# Antibody Fv design against an RsbRD N-terminal domain protein

The target is the RsbT co-antagonist protein RsbRD N-terminal domain-containing protein from a Deltaproteobacteria bacterium.

Target sequence: MEDLVINELTAIKTMVIRWKEAYLRDAPLDGGGEFLVEEFREEVTSYVVPYVRRLFENKYLNEAEVSDFLGSCYLQVEELQNALEELEHSWLRIVDKG

Starting Fv, numbered sequentially along each chain: VH: QVQLVQSGAEVKKPGSSVKVSCKASGGSSISYPISWVRQAPGQGLEWMGGILLMFGFANYAQKFQGRVTITADESTSTAYMELSSLRSEDTAVYYCARKAKRTKKDQQGRGRALAIWGQGTTVTVSS VL: QSALTQPASVSASPGQSITISCTGTSSDIDDENIISWYQQHPGKAPKLLIFDVSKRPSGVSHRFSGSKSGNTASLTISGLQAEDEADYYCSSRGDDGRYVFGTGTKVTVL

Co-folded model of the target and the binder:
């Protein structure tokens, strides 16, 4: 994998992480934010996958490299889900104590 | 409410370039892409491309590949569309648009639809 | 990428119903390519009328309805009123983040 391609994938991964953080900042504090997980998944599919597919079609990446990179991007979707579940759990503890 | 406010009308000569701005305001999130859509006089709507403000990741319609450059400035929540090598056929109104934010009370939002539009920027290309 | 095909114009009298078709290829209109409809009055930006094939945003009249069959989406305007005289566009967006607009239909209220 060429250095220029590595730099591009690193930039895209940084974008996906920041994207997840933006969705988390928009999350309802009292839980029920799972609708954001599906929206984030849709956006990763719509704006990351086509770019990585072009890199594969132009032979900058092989199948394993595509799978590994996209898998790492979709892990951010799972991390958003986990963070939203933690937020809801924390809210329930506050309500129970009050 | 997100609002999209575009730069003012432009008059350009053939062969030059134009750069139109689209400032997003009134929202707490910059995660939604901004699309550019143009409309020549008496003609239909035509999608040119879009960008994520957060990162500057752009995609383009094939027709405009190589002539259009879409960029973003995250610090000002502003997208830019620059069209080069202008021809008289590029005379049009240029719109920016984006999808609506989903909320807990409206989890469908407006789906993938372009629910929020700027006011449009008229670009006239004449010699 | 090519535009979705719409009739150039449709006319009817007040109170009648009209249907505007929007036809594409199977890759333009399918379960993964979601159809929206926009209304545009002269000199104004487009306004979203229908999303997700058949759903109306709040504030849009129940006189507007959408449907899809095969590669054809349809917008129906019932109880036609003078303010419905405008241009109408269908649009699709696929899982690749790209939009395609229809050729547009001018609705004239006689």
């Amino acid at each position: 994998m060429e250095d220029l391609v590595i730099n591009e994938l690193t930039a895209i991964k940084t974008m996906v992480i920041r994207w997840k953080e933006a969705y988390l900042r928009d999350a309802p504090l009292d839980g029920g934010g799972e609708f954001l997980v599906e929206e984030f998944r849709e956006e990763v599919t719509s704006y990351v996958v086509p770019y990585v597919r072009r890199l594969f079609e132009n032979k900058y990446l092989n199948e394993a490299e595509v799978s590994d990179f996209l898998g790492s991007c979709y892990l951010q979707v799972e991390e958003l889900q986990n963070a939203l579940e933690e937020l809801e759990h924390s809210w329930l503890r506050i309500v129970d104590k009050g | 409410q997100v609002q999209l406010v575009q730069s003012g009308a432009e008059v350009k000569k053939p062969g030059s370039s134009v750069k139109v701005s689209c400032k997003a305001s009134g929202g707490s999130s910059i995660s939604y892409p901004i699309s550019w859509v143009r409309q020549a006089p008496g003609q239909g709507l035509e999608w040119m491309g879009g960008i994520l403000l957060m990162f500057g990741f752009a995609n383009y319609a094939q027709k405009f590949q190589g002539r259009v450059t879409i960029t973003a400035d995250e610090s000002t929540s502003t997208a830019y569309m620059e069209l080069s090598s202008l021809r008289s056929e590029d005379t049009a109104v240029y719109y920016c648009a984006r999808k609506a934010k989903r909320t807990k009370k409206d989890q469908q939002g407006r789906g993938r639809a372009l629910a929020i539009w700027g006011q449009g920027t008229t670009v006239t290309v004449s010699s | 990428q090519s535009a979705l095909t719409q009739p150039a114009s449709v006319s009817a009298s007040p109170g009648q119903s009209i249907t505007i078709s929007c036809t594409g290829t199977s890759s333009d209109i399918d379960d993964e390519n979601i159809i929206s409809w926009y209304q545009q009055h002269p000199g104004k930006a487009p306004k979203l009328l229908i999303f997700d094939v058949s759903k109306r945003p709040s504030g849009v009249s129940h006189r507007f309805s959408g449907s899809k069959s095969g590669n054809t989406a349809s917008l129906t305007i019932s109880g036609l009123q003078a303010e419905d005289e405008a241009d109408y566009y269908c649009s699709s967006r696929g899982d690749d983040g790209r939009y395609v607009f229809g050729t547009g239909t001018k609705v004239t209220v006689l």

All structures and binding outcomes here are computed, and none has been measured.

## Mutant 1

Heavy P to L at position 33 with light R to S at position 93 is predicted to impair binding relative to the starting design. Heavy L33 in CDR-H1 still rests on target Y47, but light S93 in CDR-L3 loses the arginine's hydrogen bond to target S46. The Fv repositions, and CDR-H1 gives up hydrogen bonds to target W19, D26 and E39.

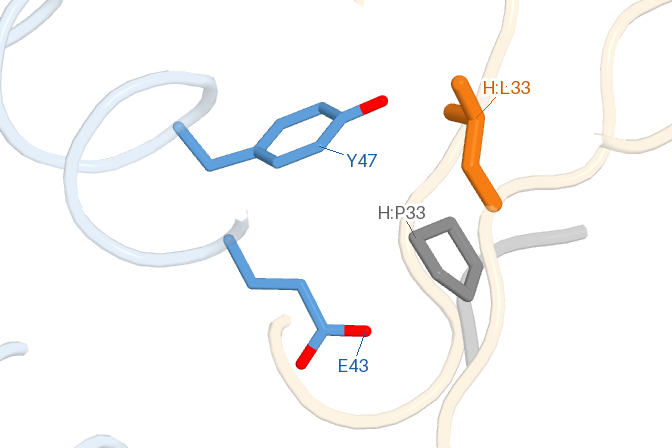
Heavy P to L at position 33 near target E43 and Y47, with the old side chain gray, the new one orange and target residues blue. Only one of the repeated predictions is pictured each time, with dashes for its possible hydrogen bonds; the text goes by what most predictions agree on, which may be fewer bonds.

## Mutant 2

The heavy chain changes S to D at position 28, S to N at 31 and T to I at 103, and computed binding goes down. Heavy N31 gains a hydrogen bond to target D26, but heavy D28 loses one, and heavy K101 loses its salt bridge there. Heavy I103 makes no lasting contact. Adding an acid beside target D26 is plausibly unfavorable.

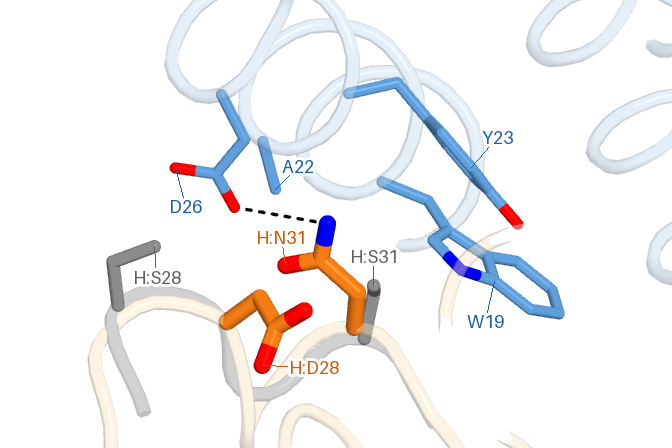
Heavy S to D at position 28 and S to N at 31, with target W19, A22, Y23 and D26.

## Mutant 3

Combining heavy F to W at position 57 with light R to S at 93 and R to Y at 98 ranks far worse. Originally, heavy F57 in CDR-H2 lies against target Y47 and Y51, light R93 bonds to target S46, and light R98 sits near the like-charged target R54. The mutant cannot be placed reliably, so contacts do not explain the drop.

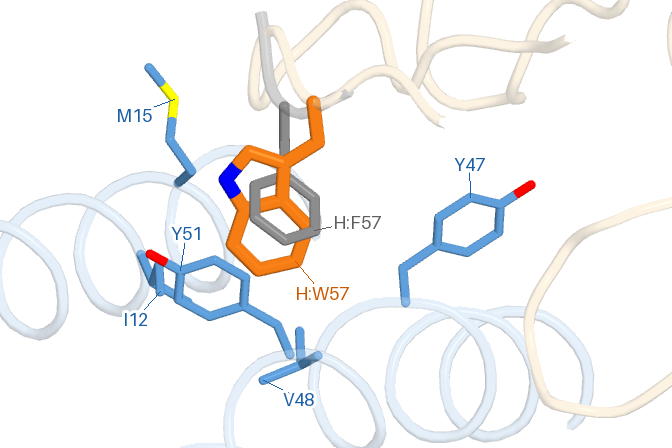
Heavy F to W at position 57, with target I12, M15, Y47, V48 and Y51.

## Mutant 4

With heavy S to L at position 29 and light G to P at 94, predicted binding is weaker. Both old residues only graze the target, and neither replacement engages it. Light D95 loses its backbone hydrogen bond to target S46, perhaps because the neighboring proline restricts the loop.

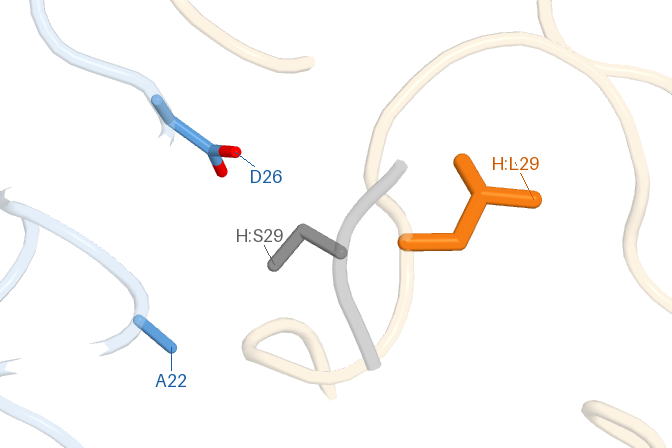
Heavy S to L at position 29, with target A22 and D26.

## Mutant 5

Heavy S to I at position 31 and F to L at 57 are together predicted to improve binding, and become the running best. Heavy I31 keeps the backbone hydrogen bond to target W19 and adds packing against target A22, Y23 and D26. Heavy L57 holds target Y47 but releases Y51. Isoleucine probably covers this partly nonpolar helix face better than serine, though neither mutation is tested alone.

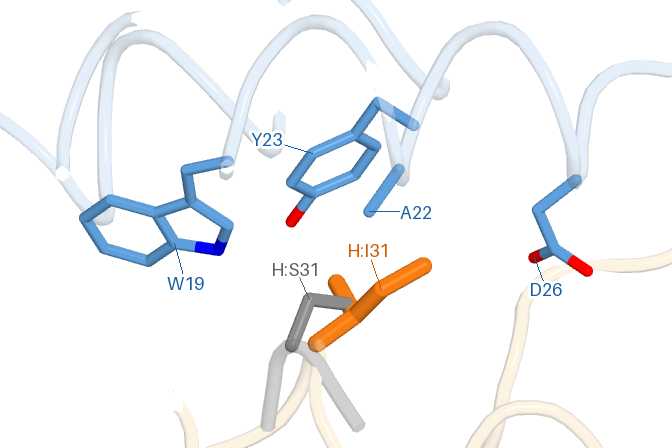
Heavy S to I at position 31, with target W19, A22, Y23 and D26.

## Mutant 6

Heavy L to N at position 57 plus R to F at 102 is predicted to diminish binding sharply. The polar heavy N57 only brushes target Y47 and Y51. In CDR-H3, heavy F102 loses the arginine's packing with target F35 and salt bridge to E39, while heavy K99 loses its bridge to target E43. Nonpolar contact and charge pairing both appear to suffer.

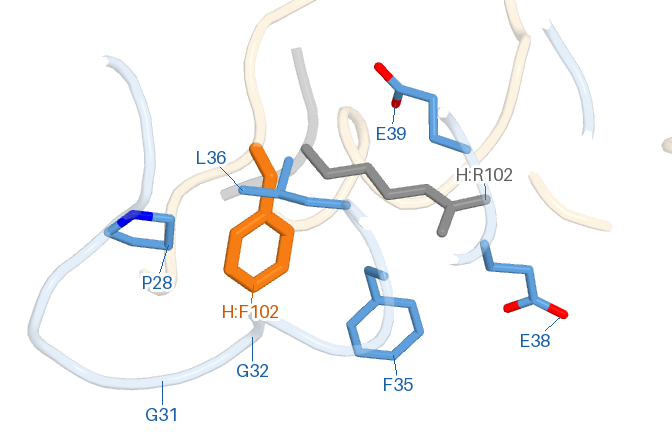
Heavy R to F at position 102, with target F35, E39 and their neighbors.

## Mutant 7

After heavy I to W at position 51 and R to H at 112, computed binding falls steeply. Heavy I51 hardly reaches target Y47, while heavy R112 forms a salt bridge with target E42. No dependable complex emerges for the mutant. Tryptophan might crowd CDR-H2, and the mostly neutral histidine is a poor partner for glutamate, but both explanations are conjecture.

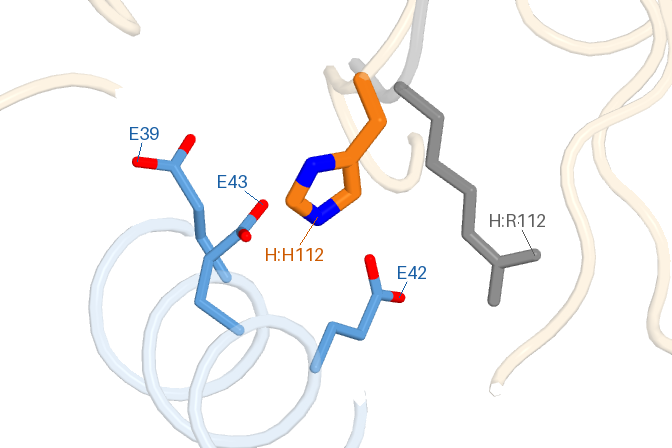
Heavy R to H at position 112, laid onto the earlier design's pose, with target E39, E42 and E43.

## Mutant 8

The heavy mutations I to Y at position 31, P to N at 33 and F to Y at 55 rank much worse. Heavy N33 adds a hydrogen bond to target E43, and heavy Y55 preserves contact with target A11, I12 and M15. However, heavy Y31 loses every isoleucine contact, and heavy Y32 lets go of target E39. The ring at 31 may be too bulky.

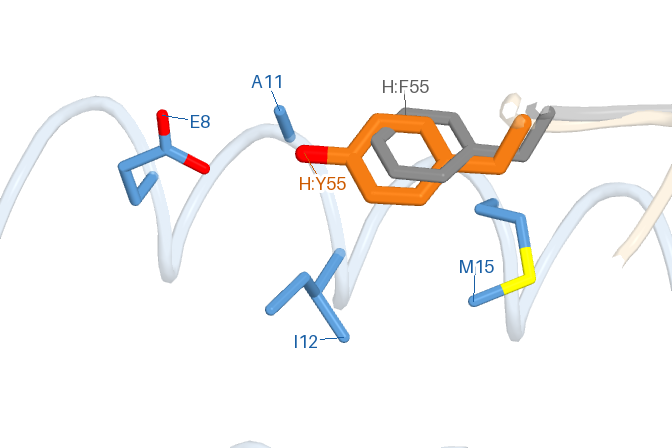
Heavy F to Y at position 55, with target E8, A11, I12 and M15.

## Mutant 9

Heavy I to V at position 51 with light R to K at 93 is predicted to boost binding, and both carry forward. Heavy V51 remains peripheral. Light K93 keeps the salt bridge that arginine makes to target E43 in the running best, but drops its hydrogen bond to S46. Heavy N59 now bonds to the target S46 backbone and heavy M54 meets target M15, although heavy K101 leaves target D26. The benefit may be indirect.

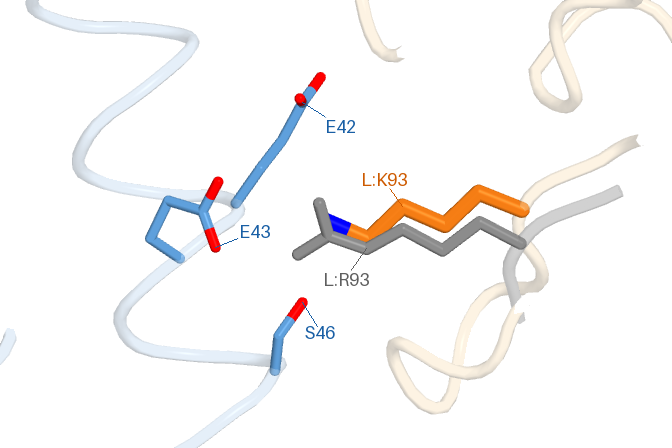
Light R to K at position 93, with target E42, E43 and S46.

## Mutant 10

Predicted binding weakens with heavy V back to I at position 51 and L to M at 52. Heavy M52 adds target Y47 to the leucine's contacts with M15 and W19, while heavy I51 stays marginal. Heavy M54 trades packing against target M15 for a backbone hydrogen bond to R18. These changes do not clearly explain the decline.

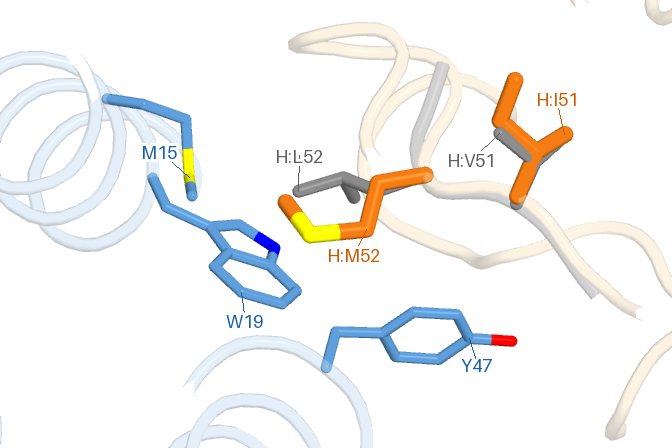
Heavy V to I at position 51 and L to M at 52, with target M15, W19 and Y47.

## Mutant 11

Changing heavy K to T at position 101 and R to H at 102 is predicted to impair binding severely. Both old residues make only slight contact in the running best. Heavy T101 makes none, while heavy H102 reaches target L36 and hydrogen bonds to E39. Removing positive charge near an acidic surface may cost more than these contacts return.

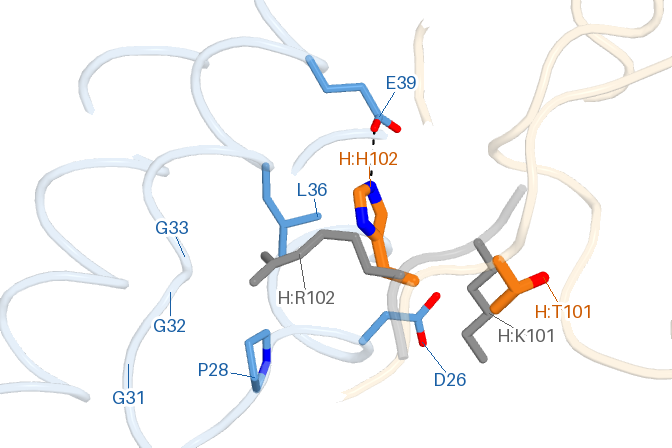
Heavy K to T at position 101 and R to H at 102, with target D26, L36, E39 and nearby loop residues.

## Mutant 12

With heavy L to Y at position 57 and K to R at 99, computed binding goes down markedly. Heavy Y57 trades target V48 for Y47, keeps Y51 and hydrogen bonds to R54. Heavy R99 moves its salt bridging from target E39 to E42 and E43. Heavy M54 and N59 lose their contacts with target M15 and S46, hinting that the larger residues seat CDR-H2 less well.

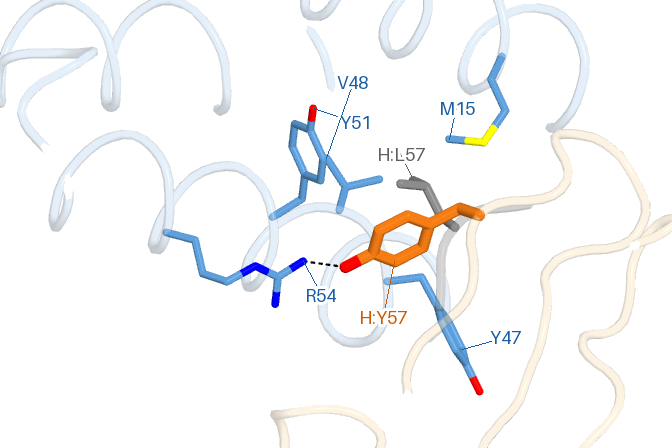
Heavy L to Y at position 57, with target M15, Y47, V48, Y51 and R54.

## Mutant 13

Heavy L to P at position 52 alongside A to I at 58 ranks far worse. Heavy P52 still meets target M15 and W19, but heavy I58 loses even alanine's faint contacts. The Fv sits differently, breaking heavy I31's backbone bond to target W19 and heavy P33's contact with target E43. Proline may distort CDR-H2.

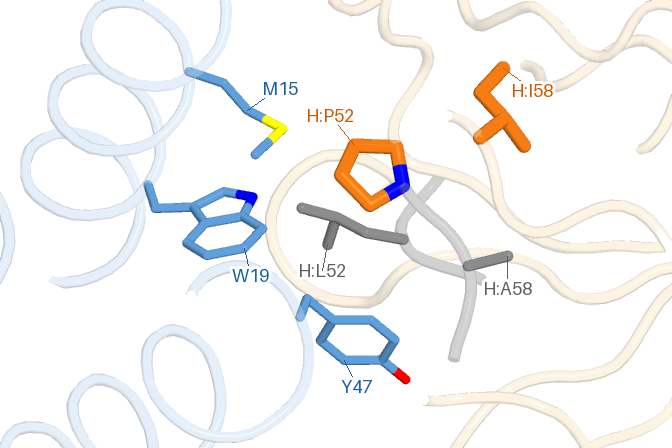
Heavy L to P at position 52 and A to I at 58, with target M15, W19 and Y47.

## Mutant 14

Heavy I to V at position 31 and Y to R at 32 leave predicted binding about the same, and the running best stands. Heavy V31 retains target W19, A22 and Y23 but no longer reaches D26. Heavy R32 keeps tyrosine's packing against target E39 and adds salt bridges to D26 and E39. Gains and losses may cancel.

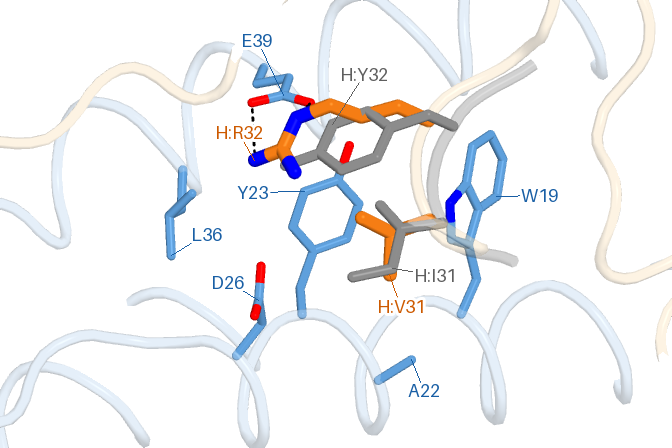
Heavy I to V at position 31 and Y to R at 32, with target W19, A22, Y23, D26, L36 and E39.

## Mutant 15

With heavy L to V at position 52, heavy F to G at 55 and light D to N at 96, predicted binding is stronger, giving a new running best. Heavy V52 keeps target W19 and exchanges M15 for Y47. Heavy G55 surrenders the ring's contacts with target A11, I12 and M15, and light N96 stays peripheral. Heavy L57 now reaches target M15, and framework heavy Q65 meets target R54. Smaller side chains may let CDR-H2 settle closer.

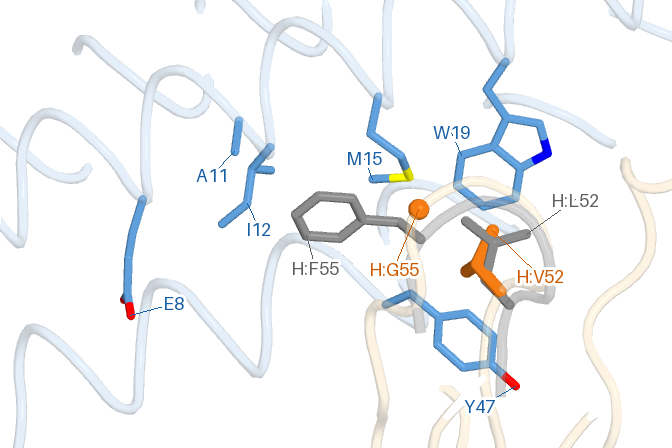
Heavy L to V at position 52 and F to G at 55, with target E8, A11, I12, M15, W19 and Y47.

## Final design

Mutant 15 is the best overall and ranks far better than the start, with a confidently predicted interface. It carries heavy I31, V51, V52, G55 and L57, and light K93 and N96.

Final sequence: VH: QVQLVQSGAEVKKPGSSVKVSCKASGGSSIIYPISWVRQAPGQGLEWMGGVVLMGGLANYAQKFQGRVTITADESTSTAYMELSSLRSEDTAVYYCARKAKRTKKDQQGRGRALAIWGQGTTVTVSS VL: QSALTQPASVSASPGQSITISCTGTSSDIDDENIISWYQQHPGKAPKLLIFDVSKRPSGVSHRFSGSKSGNTASLTISGLQAEDEADYYCSSKGDNGRYVFGTGTKVTVL

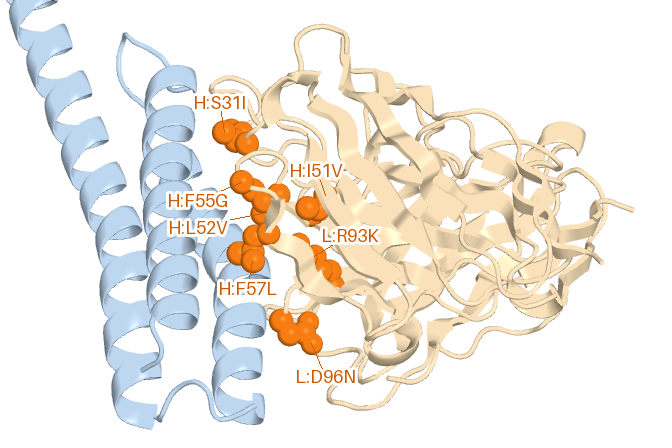
The final complex, with the target pale blue, the binder pale orange and side chains that differ from the start as orange spheres.

## What the predictions favor

Because every mutant combines changes, preferences at single positions are inferences. The target's nonpolar helical surface appears to suit compact hydrophobic residues. Heavy I31, or possibly valine, covers target W19, A22 and Y23. Heavy P33 and V52 meet target Y47, and heavy L57 spans target M15, Y47, V48 and Y51. Heavy M54 rests against target R18 and W19, while position 55 needs no ring.

The acidic surface favors lysine and arginine in CDR-H3. Heavy K99, K101, R102, K104 and R112 together pair with target D26, D30, E39, E42 and E43. Heavy E74 with target R18, and heavy N59 with the target S46 backbone, add polar anchors.

The predictions argue against removing positive charge from CDR-H3 or light 93, placing an acid near target D26, introducing aromatics at heavy 31, 51 or 57, and putting asparagine at heavy 57. They also disfavor replacing heavy P33 or adding proline at heavy 52 or light 94. New contacts alone do not ensure stronger predicted binding.